# Shaping a minibinder against FliJ

A lone phenylalanine, the only aromatic residue of the site, sits among leucines, alanines and glycines on a helical face of FliJ, a flagellar export protein from Paenirhodobacter enshiensis. The binder has 66 residues and three helices. All structures and binding effects here are computed, and no binder has been made or tested.

Target: MSHKRLTQLQRIAEMKRDIELGRLARLAMAREGLTQERQRLQDLTRQAARDGQTSLPGAGAAALFACLTENRDGQITLEQARLEAEIARGKALAATAFGRASVLGKLSREARTAEKPPRPTET

Starting binder: MRELLELAGVRVARYFRSGRPSPEPRYGVLKAFDAVYARAKRAGISPETRRDFEEVRRRLREAARR

Modelled complex:
Amino acid sequence: MSHKRLTQLQRIAEMKRDIELGRLARLAMAREGLTQERQRLQDLTRQAARDGQTSLPGAGAAALFACLTENRDGQITLEQARLEAEIARGKALAATAFGRASVLGKLSREARTAEKPPRPTET
Amino acid sequence: MRELLELAGVRVARYFRSGRPSPEPRYGVLKAFDAVYARAKRAGISPETRRDFEEVRRRLREAARR
Repeated sequence: MSHKRLTQLQRIAEMKRDIELGRLARLAMAREGLTQERQRLQDLTRQAARDGQTSLPGAGAAALFACLTENRDGQITLEQARLEAEIARGKALAATAFGRASVLGKLSREARTAEKPPRPTET
Repeated sequence: MRELLELAGVRVARYFRSGRPSPEPRYGVLKAFDAVYARAKRAGISPETRRDFEEVRRRLREAARR
């Protein structure tokens, strides 16, 4: 196989690697966003509970926010599990793409050396 | 989640039925909820969470009819 064809295949493998790395970065950001949302809702629920100690309407609002937080917490837990599975798969795909790009790079360099005309002197 | 919203609705209805004079009898769970919801919006909440808050707010308005 020619050096040019191997270089083209290497470029494709590197593009696939880079796509997977970008996807992993976005998945990690989404995971962190869910962690931060959970924390914000827990903080709001605690604050509403403190405020509710001083009035019946406040206690009602606090109970309602606890319900909302509990429901959203369950949703966040399920979504985080989904994201972890996607991240694990993405890591495996990135490792495969990295290995393929590395092998193709080696083969491309070997093919270039083999295709060079024998020229003992350069003018 | 529907069961929890129904429980909260019962508390709102019970509050309005017990409607004895207080310094602010027209301030109810709805007004208290709106204050916390405004804080949540400023803190940043997902579209999913916002939709849930709007649904609860709608139910509170229905329960608060007088």

Each trial applies swaps to the binder and is compared with the baseline, the best design so far.

## P21M/P25E/F53L

The binder's Phe53, in helix 3, lies against the target's Phe65 and Leu68; neither proline has a steady contact. Per the model, binding moves upward, and these swaps enter the baseline. Leu53 keeps both partners, Glu25 grazes the target's Pro57, Met21 stays free, and the binder's Phe33 gains Ala61. Position 53 apparently needs no aromatic ring, though no single swap can take the credit.

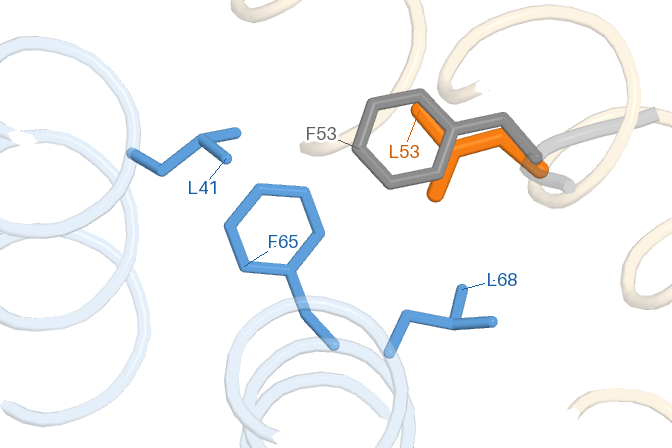
F53L beside the target's Phe65 and Leu68, with the old side chain gray, the new one orange and target residues blue. In every panel, a dashed line is a polar contact in that particular model; the text follows the consensus of the predictions, so the two can differ.

## V29F/L53K

Val29, in helix 2, rests on the target's Pro57, and Leu53 on Phe65 and Leu68. The pair is predicted to hinder binding severely and is dropped. No reliable pose emerges. Burying lysine's charge is a plausible cause, as is crowding by the new ring.

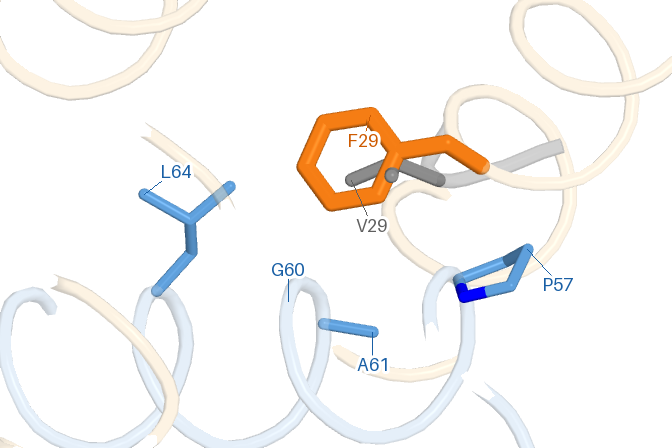
V29F near the target's Pro57, Gly60, Ala61 and Leu64.

## L4S

Leu4, in helix 1, touches the target's Leu68 and Asn71. Serine gives an improved predicted affinity and is kept. It makes no steady contact in this model, so the contacts leave the gain unexplained.

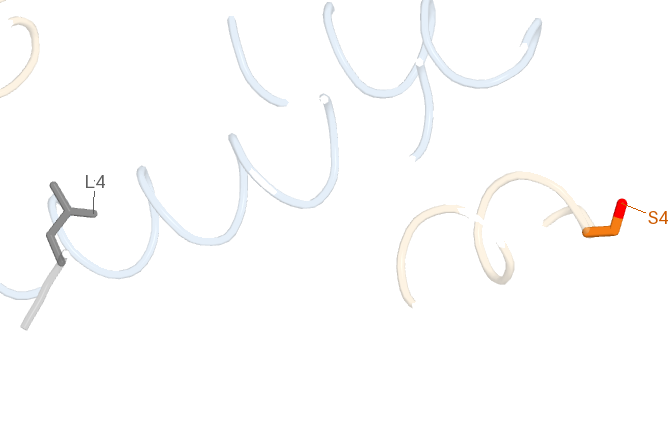
L4S, with the old binder laid onto the new pose and no target residue close enough to draw.

## V36F/R58A

Val36, in helix 2, meets the target's Ala48 and Phe65, while Arg58 has no steady partner. These swaps render the binder more potent in the prediction and are carried forward. Phe36 adds the target's Ala61 and Ala62, the binder's Glu25 settles on Pro57, and its Val29 gains Ala61. The ring probably fills space left by the small alanines, although Ala58, still without contacts, may contribute.

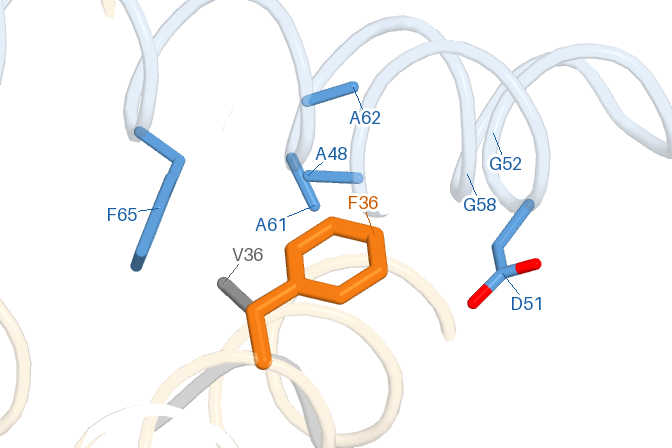
V36F among the target's Ala48, Ala61, Ala62 and Phe65.

## F36W

Phe36 occupies that alanine-lined hollow beside the target's Phe65. With tryptophan, modelled binding falls steeply, and the baseline stands. The binder has no dependable placement, suggesting that the double ring is too large.

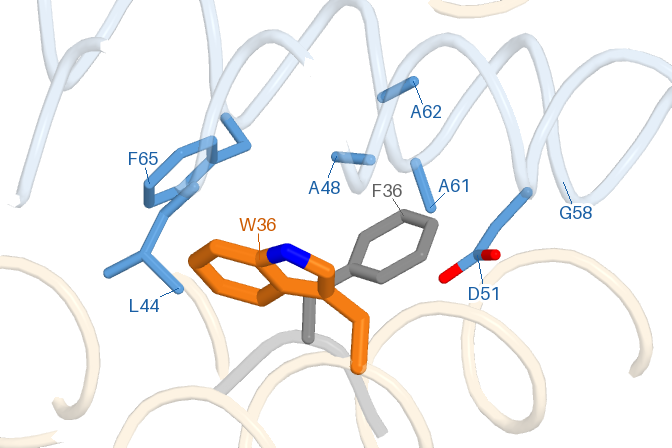
F36W near the target's Ala48, Ala61, Ala62 and Phe65.

## Y15F

Tyr15, in helix 1, hydrogen-bonds to the backbone of the target's Leu56 and lies on Gly60. The swap is binding-neutral in the model and is not adopted. Phe15 retains only Gly60, so the hydrogen bond seems dispensable.

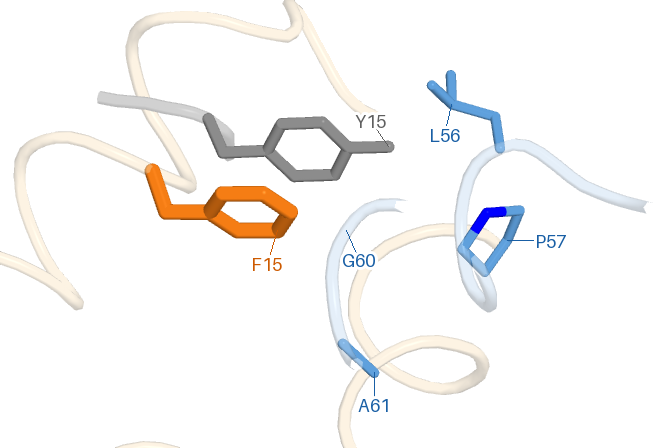
Y15F beside the target's Leu56 and Gly60.

## L5M/R39L/E48D

The binder's Leu5 contacts the target's Leu68, and its Glu48 brushes Arg72. Its Arg39 lies along Leu44 and Gln47, hydrogen-bonding to the latter and forming a salt bridge with Asp51. Predicted affinity is badly compromised, and the set is discarded. No convincing complex forms. Losing the arginine's polar bonds is the likeliest cause, but it is not isolated.

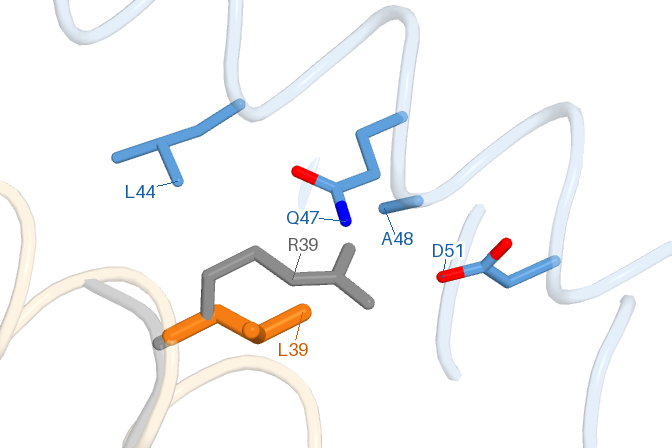
R39L beside the target's Leu44, Gln47 and Asp51.

## M1L/A32F

Met1 has no steady contact, and Ala32, in helix 2, skims the target's Pro57, Gly58 and Ala61. The swaps leave computed potency about the same and are set aside. Phe32 covers the target's Gly52 and Gly58, and Leu1 grazes Gln75, but the binder's Thr49 loses its hydrogen bond to Arg72. Gain and loss may cancel.

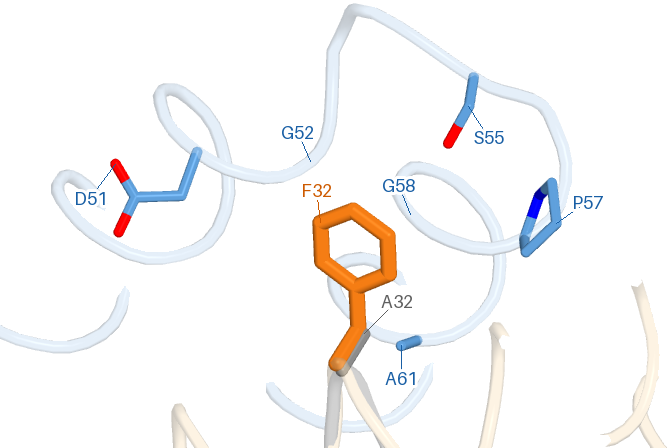
A32F near the target's Gly52, Pro57, Gly58 and Ala61.

## A8E/M21F

Ala8, in helix 1, lightly touches the target's Leu64, and the loop residue Met21 now rests on Pro57. Predicted binding moves downward, so neither swap is kept. Both new side chains lack steady contacts. Glutamate may suit its nonpolar surroundings poorly, or the lost proline contact may matter.

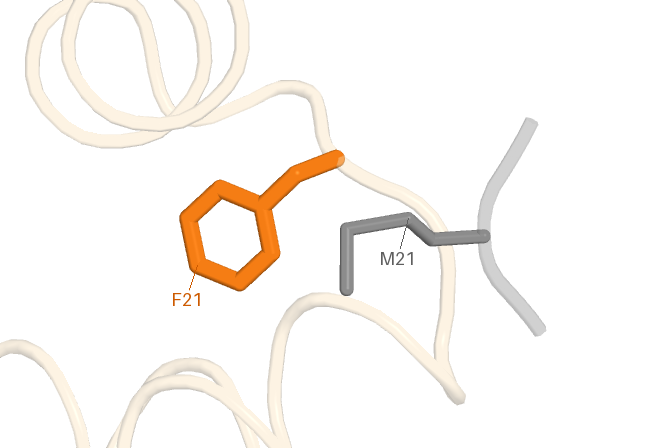
M21F, with the old binder laid onto the new pose and no target residue close enough to draw.

## E25M

Glu25, in helix 2, leans on the target's Pro57. Methionine is predicted to be binding-neutral, and the baseline is unchanged. It reaches Leu56 as well, but extra packing at this edge appears to add little.

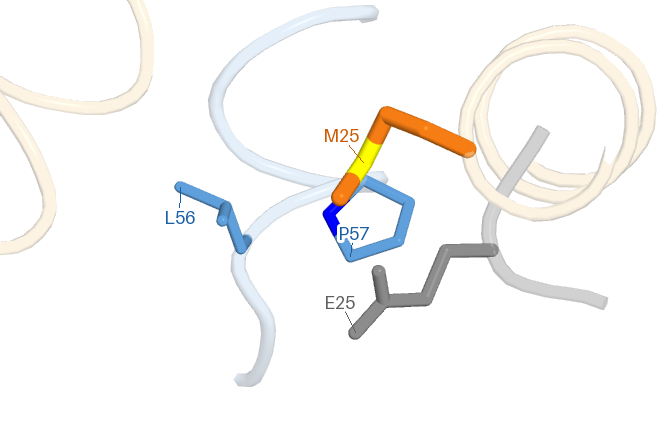
E25M beside the target's Leu56 and Pro57.

## A40E/L53E

The binder's Ala40 sits against the target's Leu44, and its Leu53 against Phe65 and Leu68. The glutamates give a greatly reduced computed affinity and are rejected. No pose is trustworthy. Both put charge against hydrophobic residues, and, with the earlier lysine, this suggests that position 53 should stay nonpolar, though neither trial changes it alone.

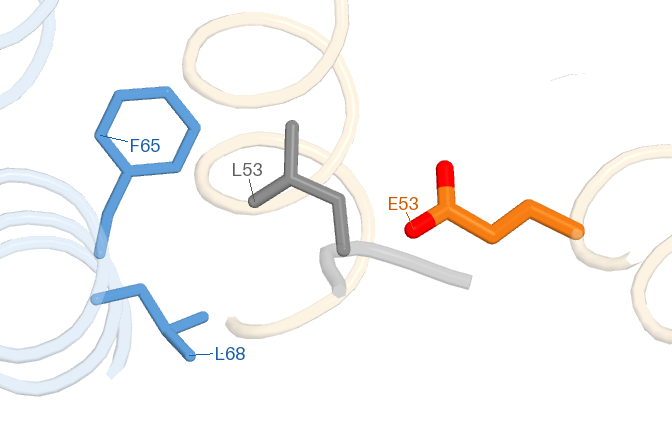
L53E with the target's Phe65 and Leu68, the variant laid onto the earlier design's pose.

## A8M/A35R/L60I

The binder's Ala8 grazes the target's Leu64, its Leu60 in helix 3 packs against the same residue, and its Ala35 is free. The swaps render the binder more potent in the model and join the baseline. Met8 reaches the target's Cys67, Ile60 keeps Leu64, and Arg35 has no steady partner, while the binder's Val12 and Phe33 lose packing on Leu64. Methionine's reach is a possible explanation, untested on its own.

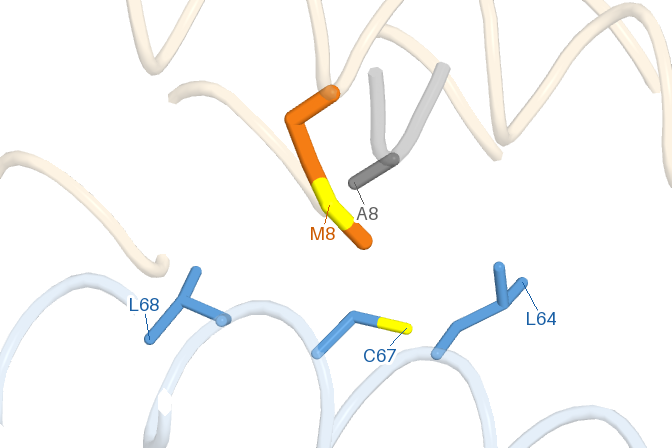
A8M near the target's Leu64, Cys67 and Leu68.

## I60Y

The binder's Ile60 contacts the target's Leu64. With tyrosine, modelled binding declines, and isoleucine stays. Tyr60 finds no steady partner. The binder's Phe33 gains Leu64 and Leu68, but its Met1, Ser4 and Met8 lose their contacts with Gln75, Asn71 and Cys67. The bulky ring may shift helix 1.

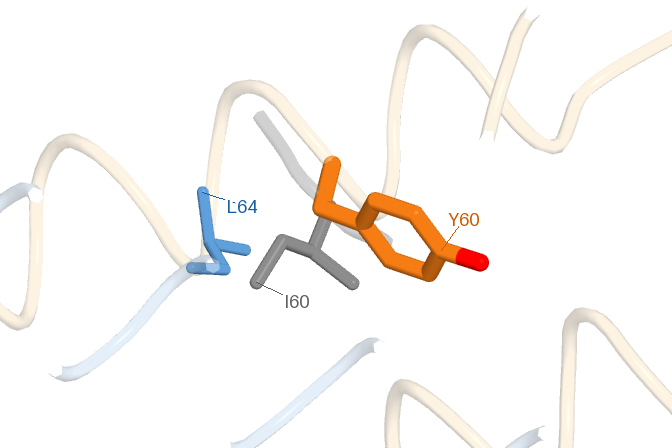
I60Y beside the target's Leu64.

## V12I/Y15L/A32S

Val12 brushes the target's Leu64, Tyr15 covers Gly60 and Leu64, and Ala32 skims Pro57, Gly58 and Ala61. The set neither helps nor hinders predicted binding and is not retained. Ile12 sits more firmly on Leu64, and Leu15 and Ser32 keep their partners, while the binder's Met21 gains Leu56 and its Phe33 regains Leu64. These positions seem tolerant of modest changes.

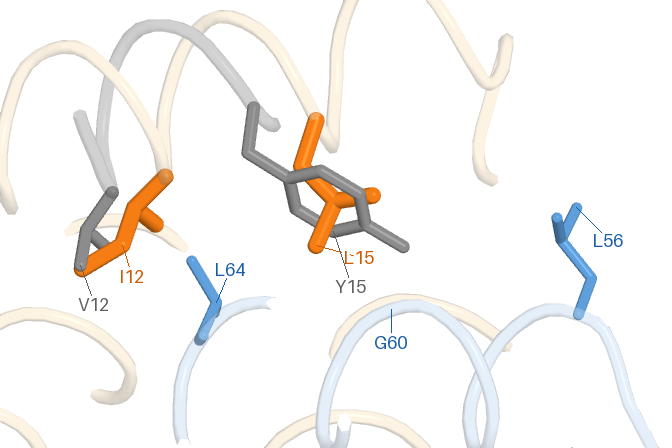
Y15L and V12I near the target's Leu56, Gly60 and Leu64.

## S4Y/A40V/A43W

In the baseline, Ser4 hydrogen-bonds to the target's Asn71. The binder's Ala40 touches Leu44, and its Ala43 touches Arg40 and Leu44. Predicted affinity is heavily compromised, and the swaps are abandoned. No credible pose remains. Each enlarges a small residue at the interface, so crowding is likely, though its location is unresolved.

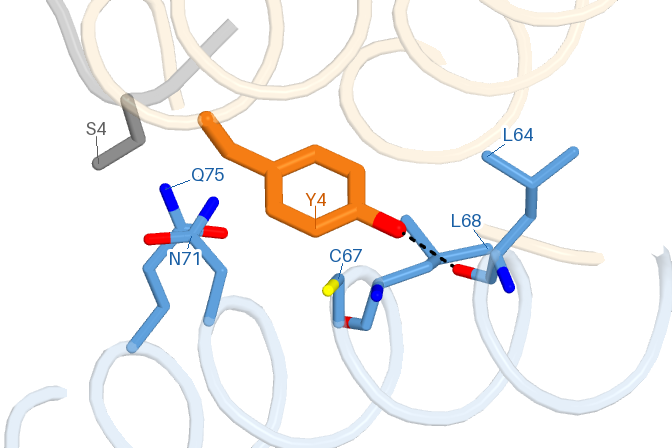
S4Y near the target's Cys67, Leu68, Asn71 and Gln75.

## V12A

Val12, in helix 1, only grazes the target's Leu64. Alanine renders the binder neither more nor less potent in the model, and valine stays. Ala12 meets the target's Leu56 and Ala59, while the binder's Leu5, Phe16 and Met21 gain Gln53, Leu64 and Leu56, respectively. Its Met1, Ser4 and Met8 lose their contacts, so helix 1 seems to find a comparable alternative fit.

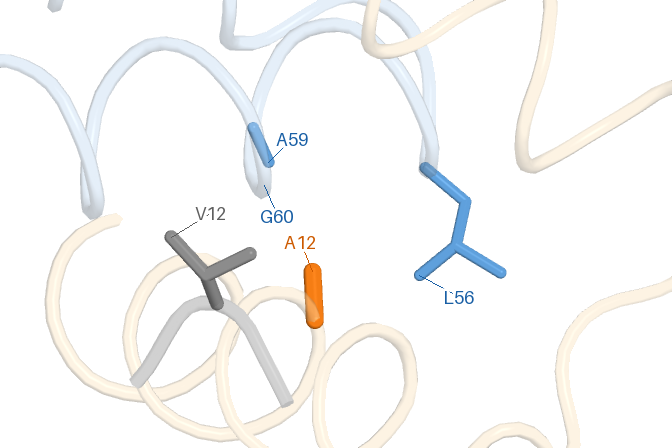
V12A with the target's Leu56, Ala59 and Gly60, the old binder laid onto the new pose.

## R11K/F36L/I60L

The binder's Arg11 lies on the target's Cys67, its Phe36 on Ala48, Ala61, Ala62 and Phe65, and its Ile60 on Leu64. Per the model, binding moves downward, and the baseline holds. Leu60 keeps its partner, but Lys11 has none, Leu36 misses Ala62, and Glu25 loses its packing on Pro57. An underfilled hollow may account for part of the decline.

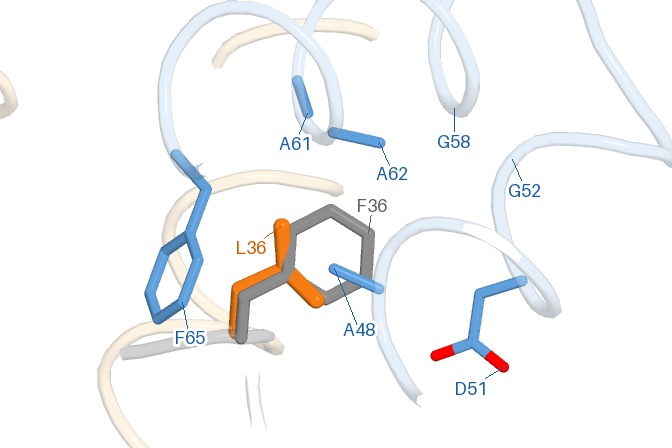
F36L among the target's Ala48, Ala61, Ala62 and Phe65.

## The resulting design

The best design carries L4S/A8M/P21M/P25E/A35R/V36F/F53L/R58A/L60I. It is predicted to bind far better than the starting binder, with a confidently modelled interface.

Final binder: MRESLELMGVRVARYFRSGRMSPEERYGVLKAFDRFYARAKRAGISPETRRDLEEVRARIREAARR

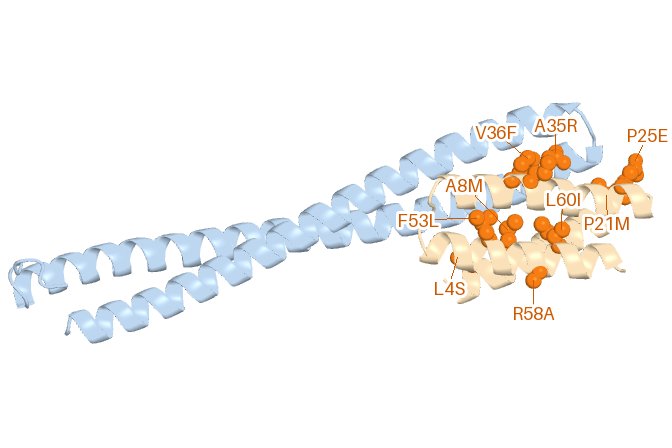
The final complex, with the target pale blue, the binder pale orange and side chains that differ from the start as orange spheres.

## What FliJ asks of a binder

The predictions favor a nonpolar core around the target's Phe65, Leu64 and Leu68. At binder position 36, phenylalanine appears best sized: designs with valine or leucine fare worse, and tryptophan far worse. Leucine suits position 53, beside Val56, and position 60 favors a branched aliphatic residue over tyrosine.

Around this core, the favored design keeps Arg39 paired with the target's Asp51 and Gln47, Ser46 and Thr49 bonded to Glu37, and Thr49 also to Arg72. It has small residues at binder positions 4, 40 and 43, and long ones at 8 and 11 against the target's Cys67. Binder positions 12, 15, 25 and 32 appear permissive. The models argue against charge at 40 or 53, bulk at the small positions and removal of Arg39, although these warnings all rest on combined swaps.